Designing a nanobody against a YolD-like protein

The nanobody covers a surface of the YolD-like protein where a helix, neighbouring strands and loops meet. Methionine, isoleucine, leucine and valine side chains form a nonpolar patch there, with negatively charged aspartates alongside.

Target sequence: MAQSIHINTMREMLKAGDPVDITLWTKSGQIQRWRNCISLRYDFYKGVRRVKLLDSRQIRTVRDVCIFEINNLTVFL

Starting nanobody: QVQLQESGGGLVQPGGSLRLSCAASGFTFSIYDMSWVRQAPEKGLEWVSTIEAFSGKPYYKDSVKGRFTVSRDNAKNTLYLQMNSLKPEDAAQYYCARQNLNDKNPESINAGLRGQGTQVTVSS

Structure prediction before any mutation:
Amino acid sequence: MAQSIHINTMREMLKAGDPVDITLWTKSGQIQRWRNCISLRYDFYKGVRRVKLLDSRQIRTVRDVCIFEINNLTVFL
Amino acid sequence: QVQLQESGGGLVQPGGSLRLSCAASGFTFSIYDMSWVRQAPEKGLEWVSTIEAFSGKPYYKDSVKGRFTVSRDNAKNTLYLQMNSLKPEDAAQYYCARQNLNDKNPESINAGLRGQGTQVTVSS
């Protein structure tokens, strides 16, 4: 049912600049869903991404390897 | 430069066939759901068909099911619409459209990117 995509395809979706929905593991081990997000910046050396949640106007950070769904597509490494 | 360019329209008799093409450039075609929409002067803009980026699953307006086939070739950045058994009511300007990445509605006509269109005319 759910399609799977490689993390590099996920990165292309984030770089496209369109809003996306992501599901991720937090540092505390919880699952969060961030809807209507755009990627602002990626730090290659730290492996972290700054994301703006358009509905709340909040800016959050996430490691790309902690994102396991984008737009209902499962992400694999 | 982001672009969509439709081609393949023309004049055909009822019952005839046409194949439309849409060449995409300037963006990563393979990650976007892609749609065909059409506009006849009296009816406004009307959704026809969508094909999903990753699954390849097609969707069709009821009135074209069994007659039209949507397909894509990601290696060529091209979307296609095979139209068989054409009827006078299919006559319209046909547009290729790129769906927004998080649009949940395959029948959406609110895409931010469409081409210039190609004319399909059906006459006896």

All structures and outcomes here come from computation, and none from experiment. Numbering is sequential along each chain and follows no antibody scheme, and a "position" always belongs to the binder.

At the start, all three binding loops touch the target. In CDR1, I31 rests on target M13 and Y32 hydrogen bonds to target D18. In CDR2, F54 lies against target I5, T9, M13 and L73, and S55 against target Q3. In CDR3, L101 contacts target M13, D18 and V20, and its backbone hydrogen bonds to target N71. Further along that loop, N102 touches target P19 and V20, and K104 forms a salt bridge with target D21. Each step begins from the best design so far.

Step 1. What happens with Y to F at position 32, N to Y at 100 and I to L at 109?

Prediction: Binding is weaker, and the variant cannot be placed reliably on the target. Of the replaced residues, only Y32 has a steady contact. Phenylalanine lacks its hydroxyl, so losing the hydrogen bond to target D18 is a plausible cause.

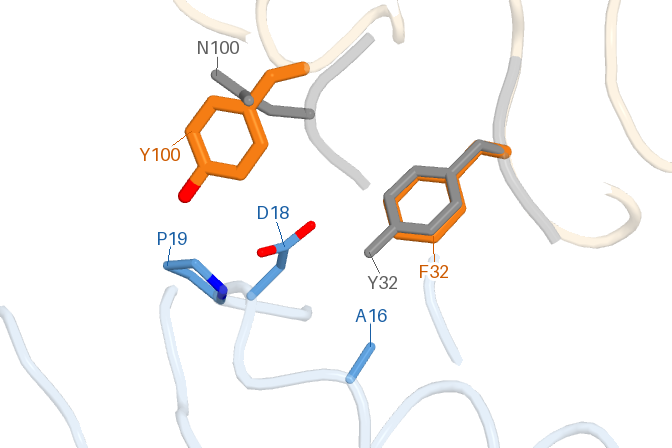
Y to F at 32 and N to Y at 100 are overlaid on the earlier pose, with old side chains gray, new ones orange and target A16, D18 and P19 blue. Dashes in these pictures mark polar contacts in a single prediction; only those that persist from model to model count as bonds in the text.

Step 2. What about Y to K at position 32, L to M at 101 and N to W at 102?

Prediction: This variant also binds more weakly than the start, with no dependable pose. All three substitutions alter residues facing the target stretch from D18 to V20, and their effects cannot be separated.

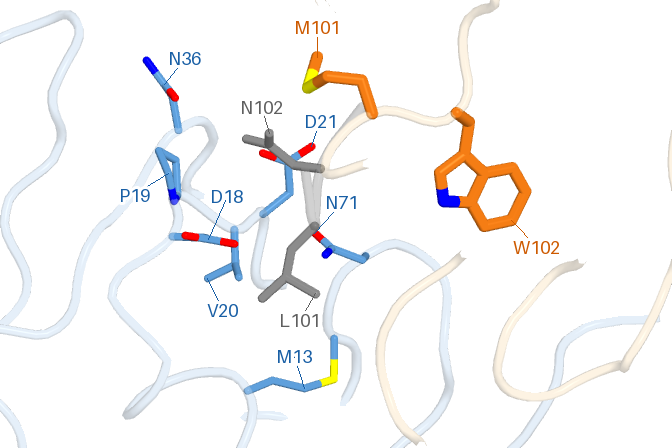
L to M at 101 and N to W at 102 appear on the earlier pose near target M13, P19 and V20.

Step 3. How does the design respond to T to K at position 28, F to W at 54, S to H at 55 and N to S at 102?

Prediction: Weaker binding follows, and the placement is uncertain. Larger rings in CDR2 may fit poorly where F54 and S55 meet the target, while serine at 102 offers less surface to target P19 and V20.

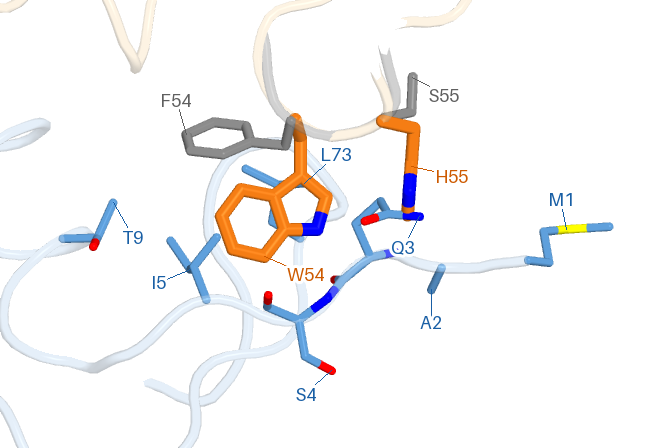
F to W at 54 and S to H at 55 are set on the earlier pose beside target Q3, I5, T9 and L73.

Step 4. What comes of Q to L at position 99, N to P at 100 and N to R at 102?

Prediction: Binding is much stronger, and all three substitutions are carried forward. Binder R102 keeps the contacts with target P19 and V20, and its long, positively charged side chain adds a salt bridge to target D21 and a hydrogen bond to target N36.

Binder P100 only grazes target D18, though proline may stiffen CDR3, and L99 has no steady contact. Elsewhere, binder S55 eases away from target Q3, and binder K104 now sits near the like charge of target R33. The arginine's new bonds suggest an explanation for the gain, but the credit belongs to the group.

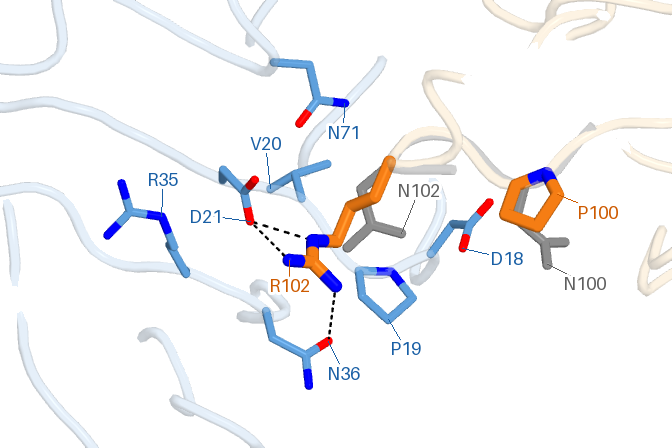
N to R at 102 and N to P at 100 are shown with target D18, P19, V20, D21 and N36.

Step 5. What is the effect of Y to F at position 32, F to W at 54, S to Y at 55 and K to D at 104?

Prediction: Binding is much weaker than for the step 4 design, and no clear pose emerges. Aspartate at 104 would remove the like-charge pairing with target R33, but any benefit may be outweighed by the missing hydroxyl at 32 or a bulkier CDR2.

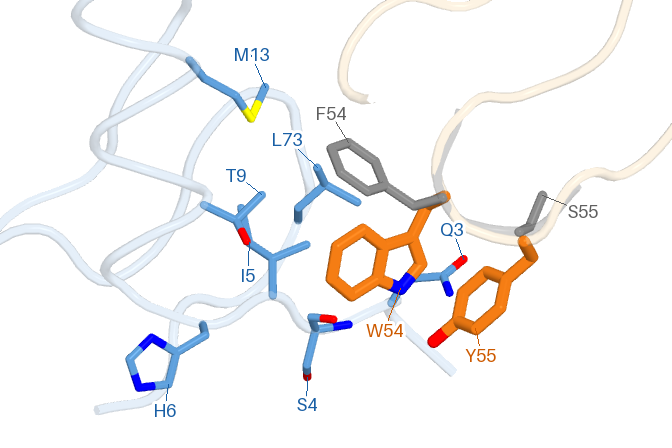
F to W at 54 and S to Y at 55 are overlaid on the earlier pose near target Q3, I5, M13 and L73.

Step 6. And T to I at position 28, Y to F at 32, S to A at 55 and L to S at 101?

Prediction: The result is much weaker binding, without a trustworthy placement. Small, polar serine probably cannot replace leucine against target M13 and V20, and position 32 again gives up its hydrogen-bonding group.

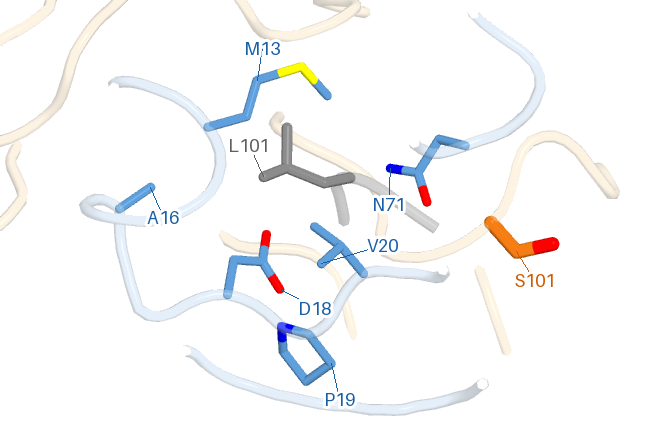
L to S at 101 is drawn on the earlier pose among target M13, D18, V20 and N71.

Step 7. What follows from D to S at position 33, K to T at 57, D to S at 103 and I to L at 109?

Prediction: Binding is stronger, and these four substitutions join the best design so far. None of the positions touches the target steadily before or after, so their contacts do not explain the gain. Removing two aspartates might suit a site that presents acidic D18 and D21, but that is conjecture.

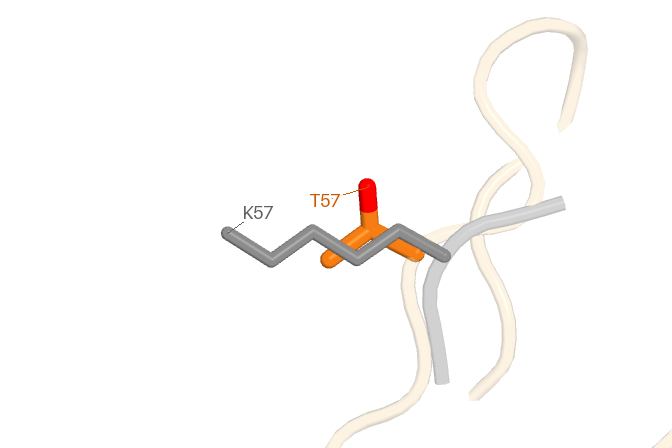
K to T at 57 is shown, with no target residue near enough to draw.

Step 8. How do I to T at position 31, Y to F at 32, L to I at 101 and R to H at 102 fare?

Prediction: They give much weaker binding than the step 7 design and leave the pose unresolved. All four replace contacting residues. Histidine, shorter than arginine and mostly neutral, is unlikely to keep the salt bridge to target D21.

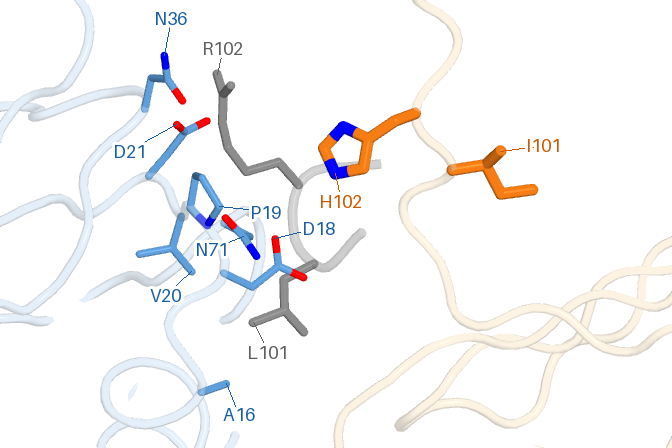
R to H at 102 and L to I at 101 appear on the earlier pose with target D18, V20, D21 and N36.

Step 9. What about T to N at position 28, Y to E at 32 and L to V at 101?

Prediction: Binding becomes much weaker, with no reliable pose to inspect. Glutamate at 32 could repel target D18, and valine may be too short to span target M13 and V20. The original binder T28 only brushes target E12.

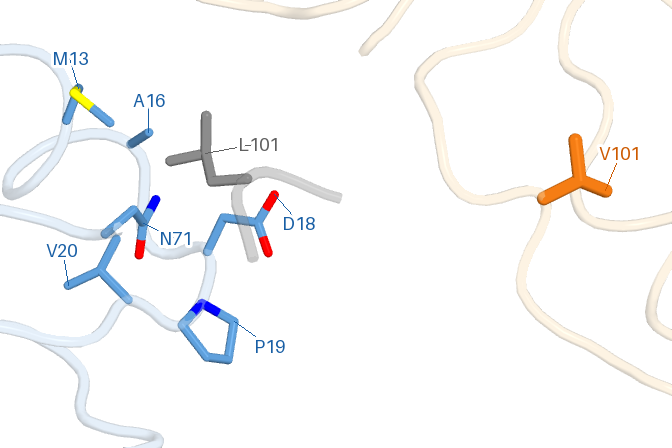
L to V at 101 is set on the earlier pose beside target M13, D18 and V20.

Step 10. What do S to N at position 55, L to I at 101 and R to H at 102 do?

Prediction: They make binding much weaker. Binder I101 touches target A16 but loses V20 and the backbone bond to N71, suggesting that side-chain branching matters here. Binder H102 rests on target D18 and P19, with no bond to D21 or N36. Binder N55 touches target Q3 without the backbone hydrogen bond that S55 makes in the best design so far, and binder Y32 loses its bond to target D18.

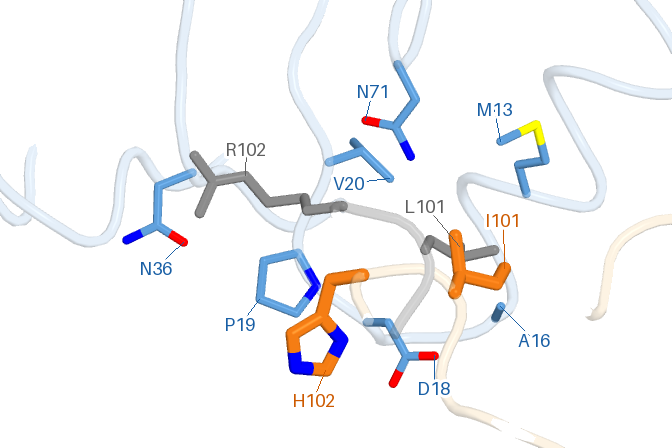
L to I at 101 and R to H at 102 are shown with target M13, A16, D18 and P19.

Step 11. What happens with S to D at position 33, P to G at 100 and R to N at 102?

Prediction: Much weaker binding results. Binder N102 hydrogen bonds to target D21 but loses P19 and N36, and binder K104 takes over the salt bridge. Binder L101 loses its backbone bond to target D18, perhaps because glycine loosens the loop.

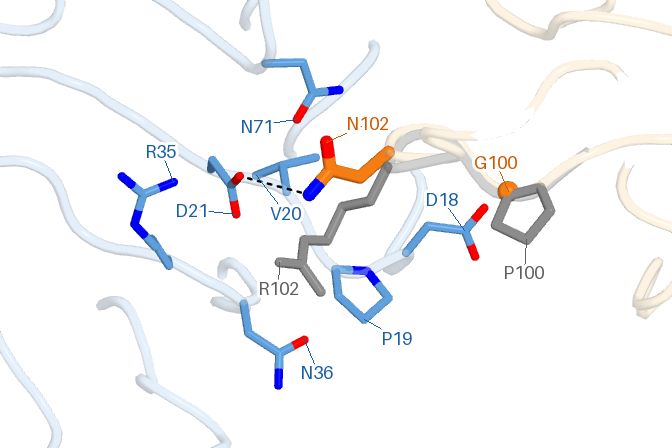
R to N at 102 and P to G at 100 appear beside target D18, V20, D21 and N71.

Step 12. How about Y to F at position 32, P to Y at 100, R to N at 102 and K to R at 104?

Prediction: Binding is much weaker, and the nanobody shifts on the target. Binder F32 lies on target M13 and A16 with no bond to D18, while positions 102 and 104 have no steady contact. Binder F54 leaves target T9 and M13. New contacts, including a salt bridge from binder R98 to target D18, apparently do not compensate.

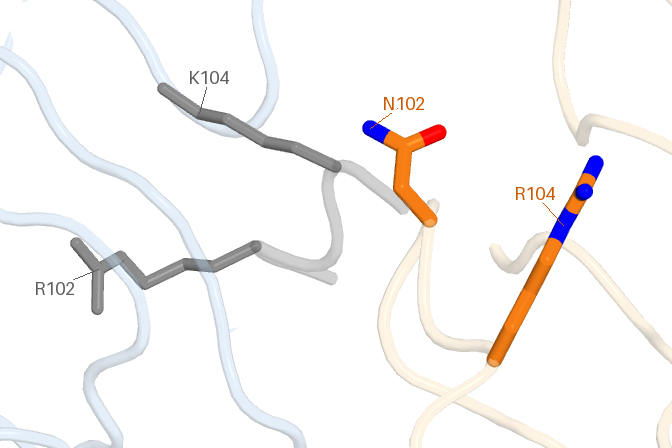
R to N at 102 and K to R at 104 are shown with the old binder laid onto the new pose and no target residue within drawing range.

Step 13. What comes of P to R at position 100, R to N at 102 and L to I at 109?

Prediction: The variant binds more weakly. Binder N102 keeps target P19 and V20 and hydrogen bonds to D21, but misses N36. Binder K104 pairs with target D21, and binder S55 loses its bond to target Q3. The arginine at 100 only skims target D18, so it seems no substitute for one at 102.

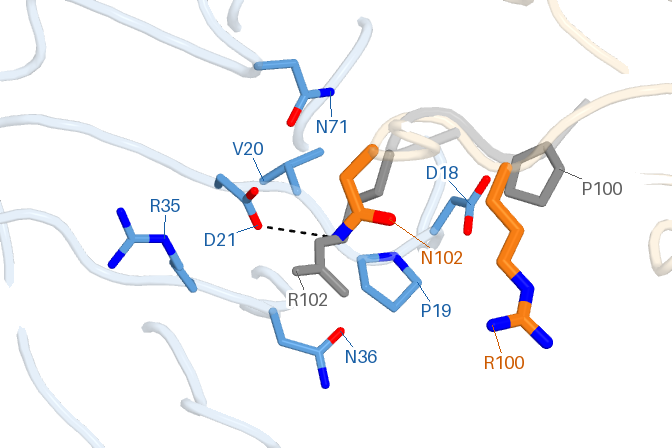
R to N at 102 and P to R at 100 are drawn with target D18, P19, V20 and D21.

Step 14. What is the effect of Y to F at position 32, F to P at 54 and R to Q at 102?

Prediction: Binding turns much weaker, with losses in every loop. Binder P54 keeps only target L73, giving up I5, T9 and M13, and binder F32 cannot hydrogen bond to target D18 through its ring. Glutamine at 102 bonds to target D21 and N71 but has no charge for a salt bridge.

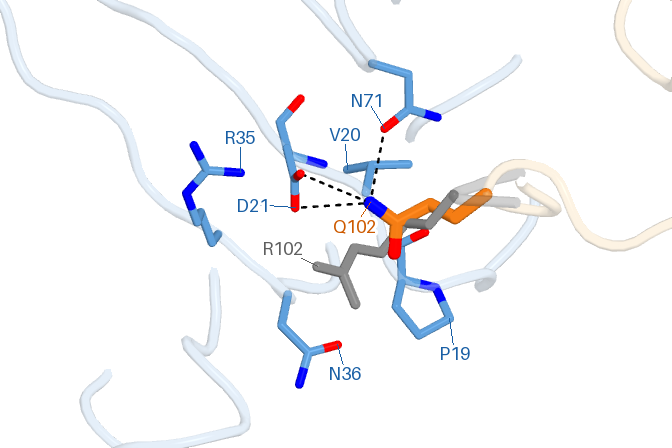
R to Q at 102 is shown among target P19, V20, D21 and N71.

Step 15. And Y to N at position 32, L to E at 101 and R to M at 102?

Prediction: These give much weaker binding and no settled pose. Glutamate at 101 would bring a negative charge against nonpolar target M13 and V20 and acidic D18. Methionine at 102 is long but lacks arginine's charged tip.

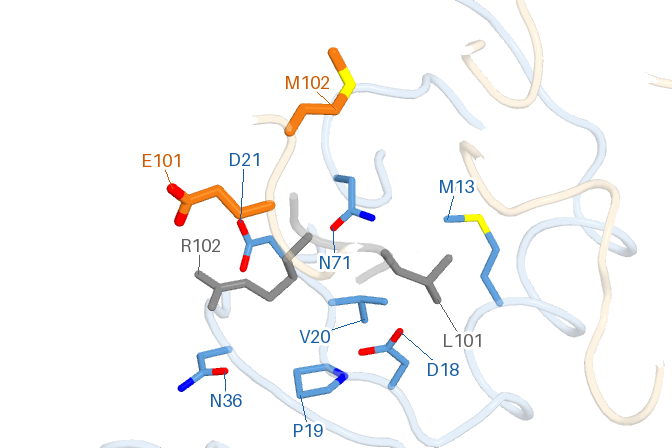
L to E at 101 and R to M at 102 are overlaid on the earlier pose near target M13, D18, V20 and D21.

Step 16. How do S to D at position 55, P to W at 100 and R to K at 102 fare?

Prediction: Binding is much weaker, and the new contacts cannot be assigned. Lysine preserves the charge at 102, so the cause may lie in its smaller tip, the bulky tryptophan or the new acid near target Q3.

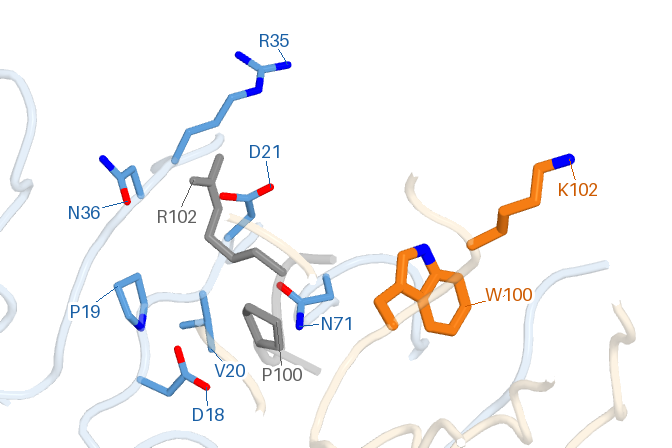
R to K at 102 and P to W at 100 appear on the earlier pose with target D18, D21 and N36.

Step 17. What follows from I to H at position 31, A to H at 53 and R to W at 102?

Prediction: The nanobody binds much more weakly, and its placement is unclear. Tryptophan cannot form the salt bridge to target D21, and the more polar histidine at 31 may suit target M13 less well than isoleucine.

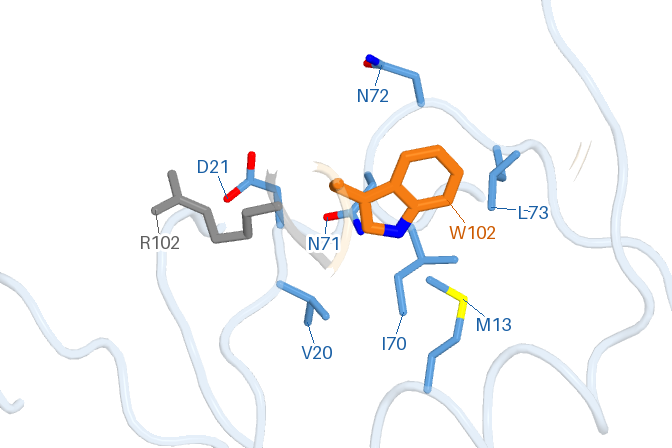
R to W at 102 is set on the earlier pose beside target V20, D21 and N71.

Step 18. What happens with Y to P at position 32, A to V at 53 and R to K at 102?

Prediction: Binding is much weaker, and the pose moves. Binder K102 retains target P19, V20 and the salt bridge to D21, but loses N36. Binder P32 has no steady contact, and binder S55 loses its bond to target Q3. Keeping the salt bridge is not enough in this combination.

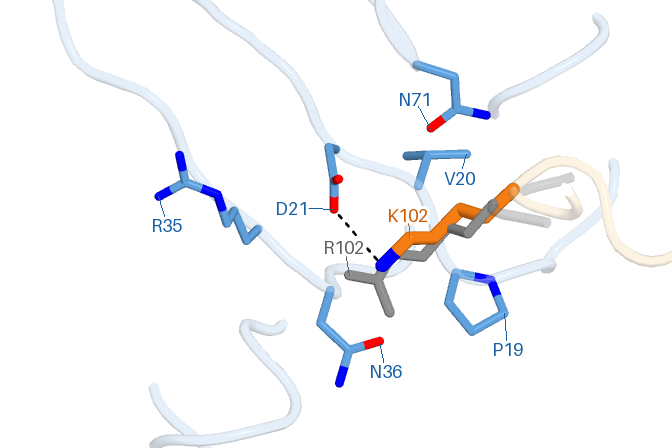
R to K at 102 is shown with target P19, V20, D21 and N36.

The best design overall is the one from step 7. It carries D to S at position 33, K to T at 57, Q to L at 99, N to P at 100, N to R at 102, D to S at 103 and I to L at 109. Its predicted binding is much stronger than that of the start, and its interface is modelled with moderate confidence.

Final nanobody: QVQLQESGGGLVQPGGSLRLSCAASGFTFSIYSMSWVRQAPEKGLEWVSTIEAFSGTPYYKDSVKGRFTVSRDNAKNTLYLQMNSLKPEDAAQYYCARLPLRSKNPESLNAGLRGQGTQVTVSS

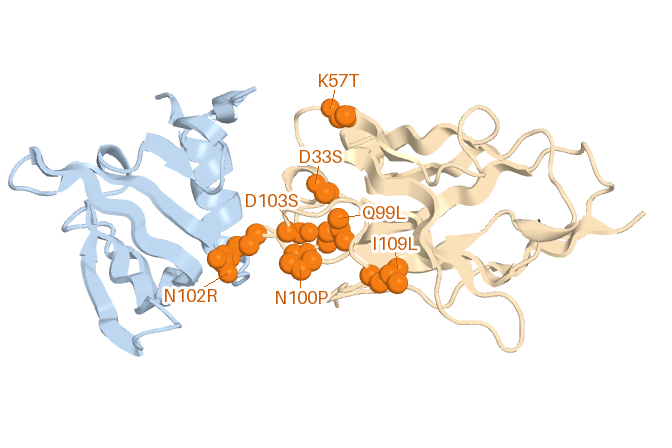
The whole final complex shows the target in pale blue, the binder in pale orange and the side chains that differ from the start as orange spheres.

The predictions favor a binder that covers this target's nonpolar patch and bonds to the aspartates beside it. For the patch, that means an aromatic ring the size of phenylalanine at position 54, isoleucine at 31 and leucine at 101, all meeting target M13. For the polar contacts, they favor tyrosine at 32 for target D18, a small serine at 55 beside target Q3, and arginine at 102, which reaches both target D21 and N36. Proline at 100 and neutral residues at 33, 57 and 103 accompany the predicted gains.

The predictions disfavor combinations that remove the hydroxyl at 32, enlarge or shrink the ring at 54, replace the leucine at 101 or give up the arginine at 102, even for a similar residue. Since every step changes several residues, each preference is an inference from groups of substitutions.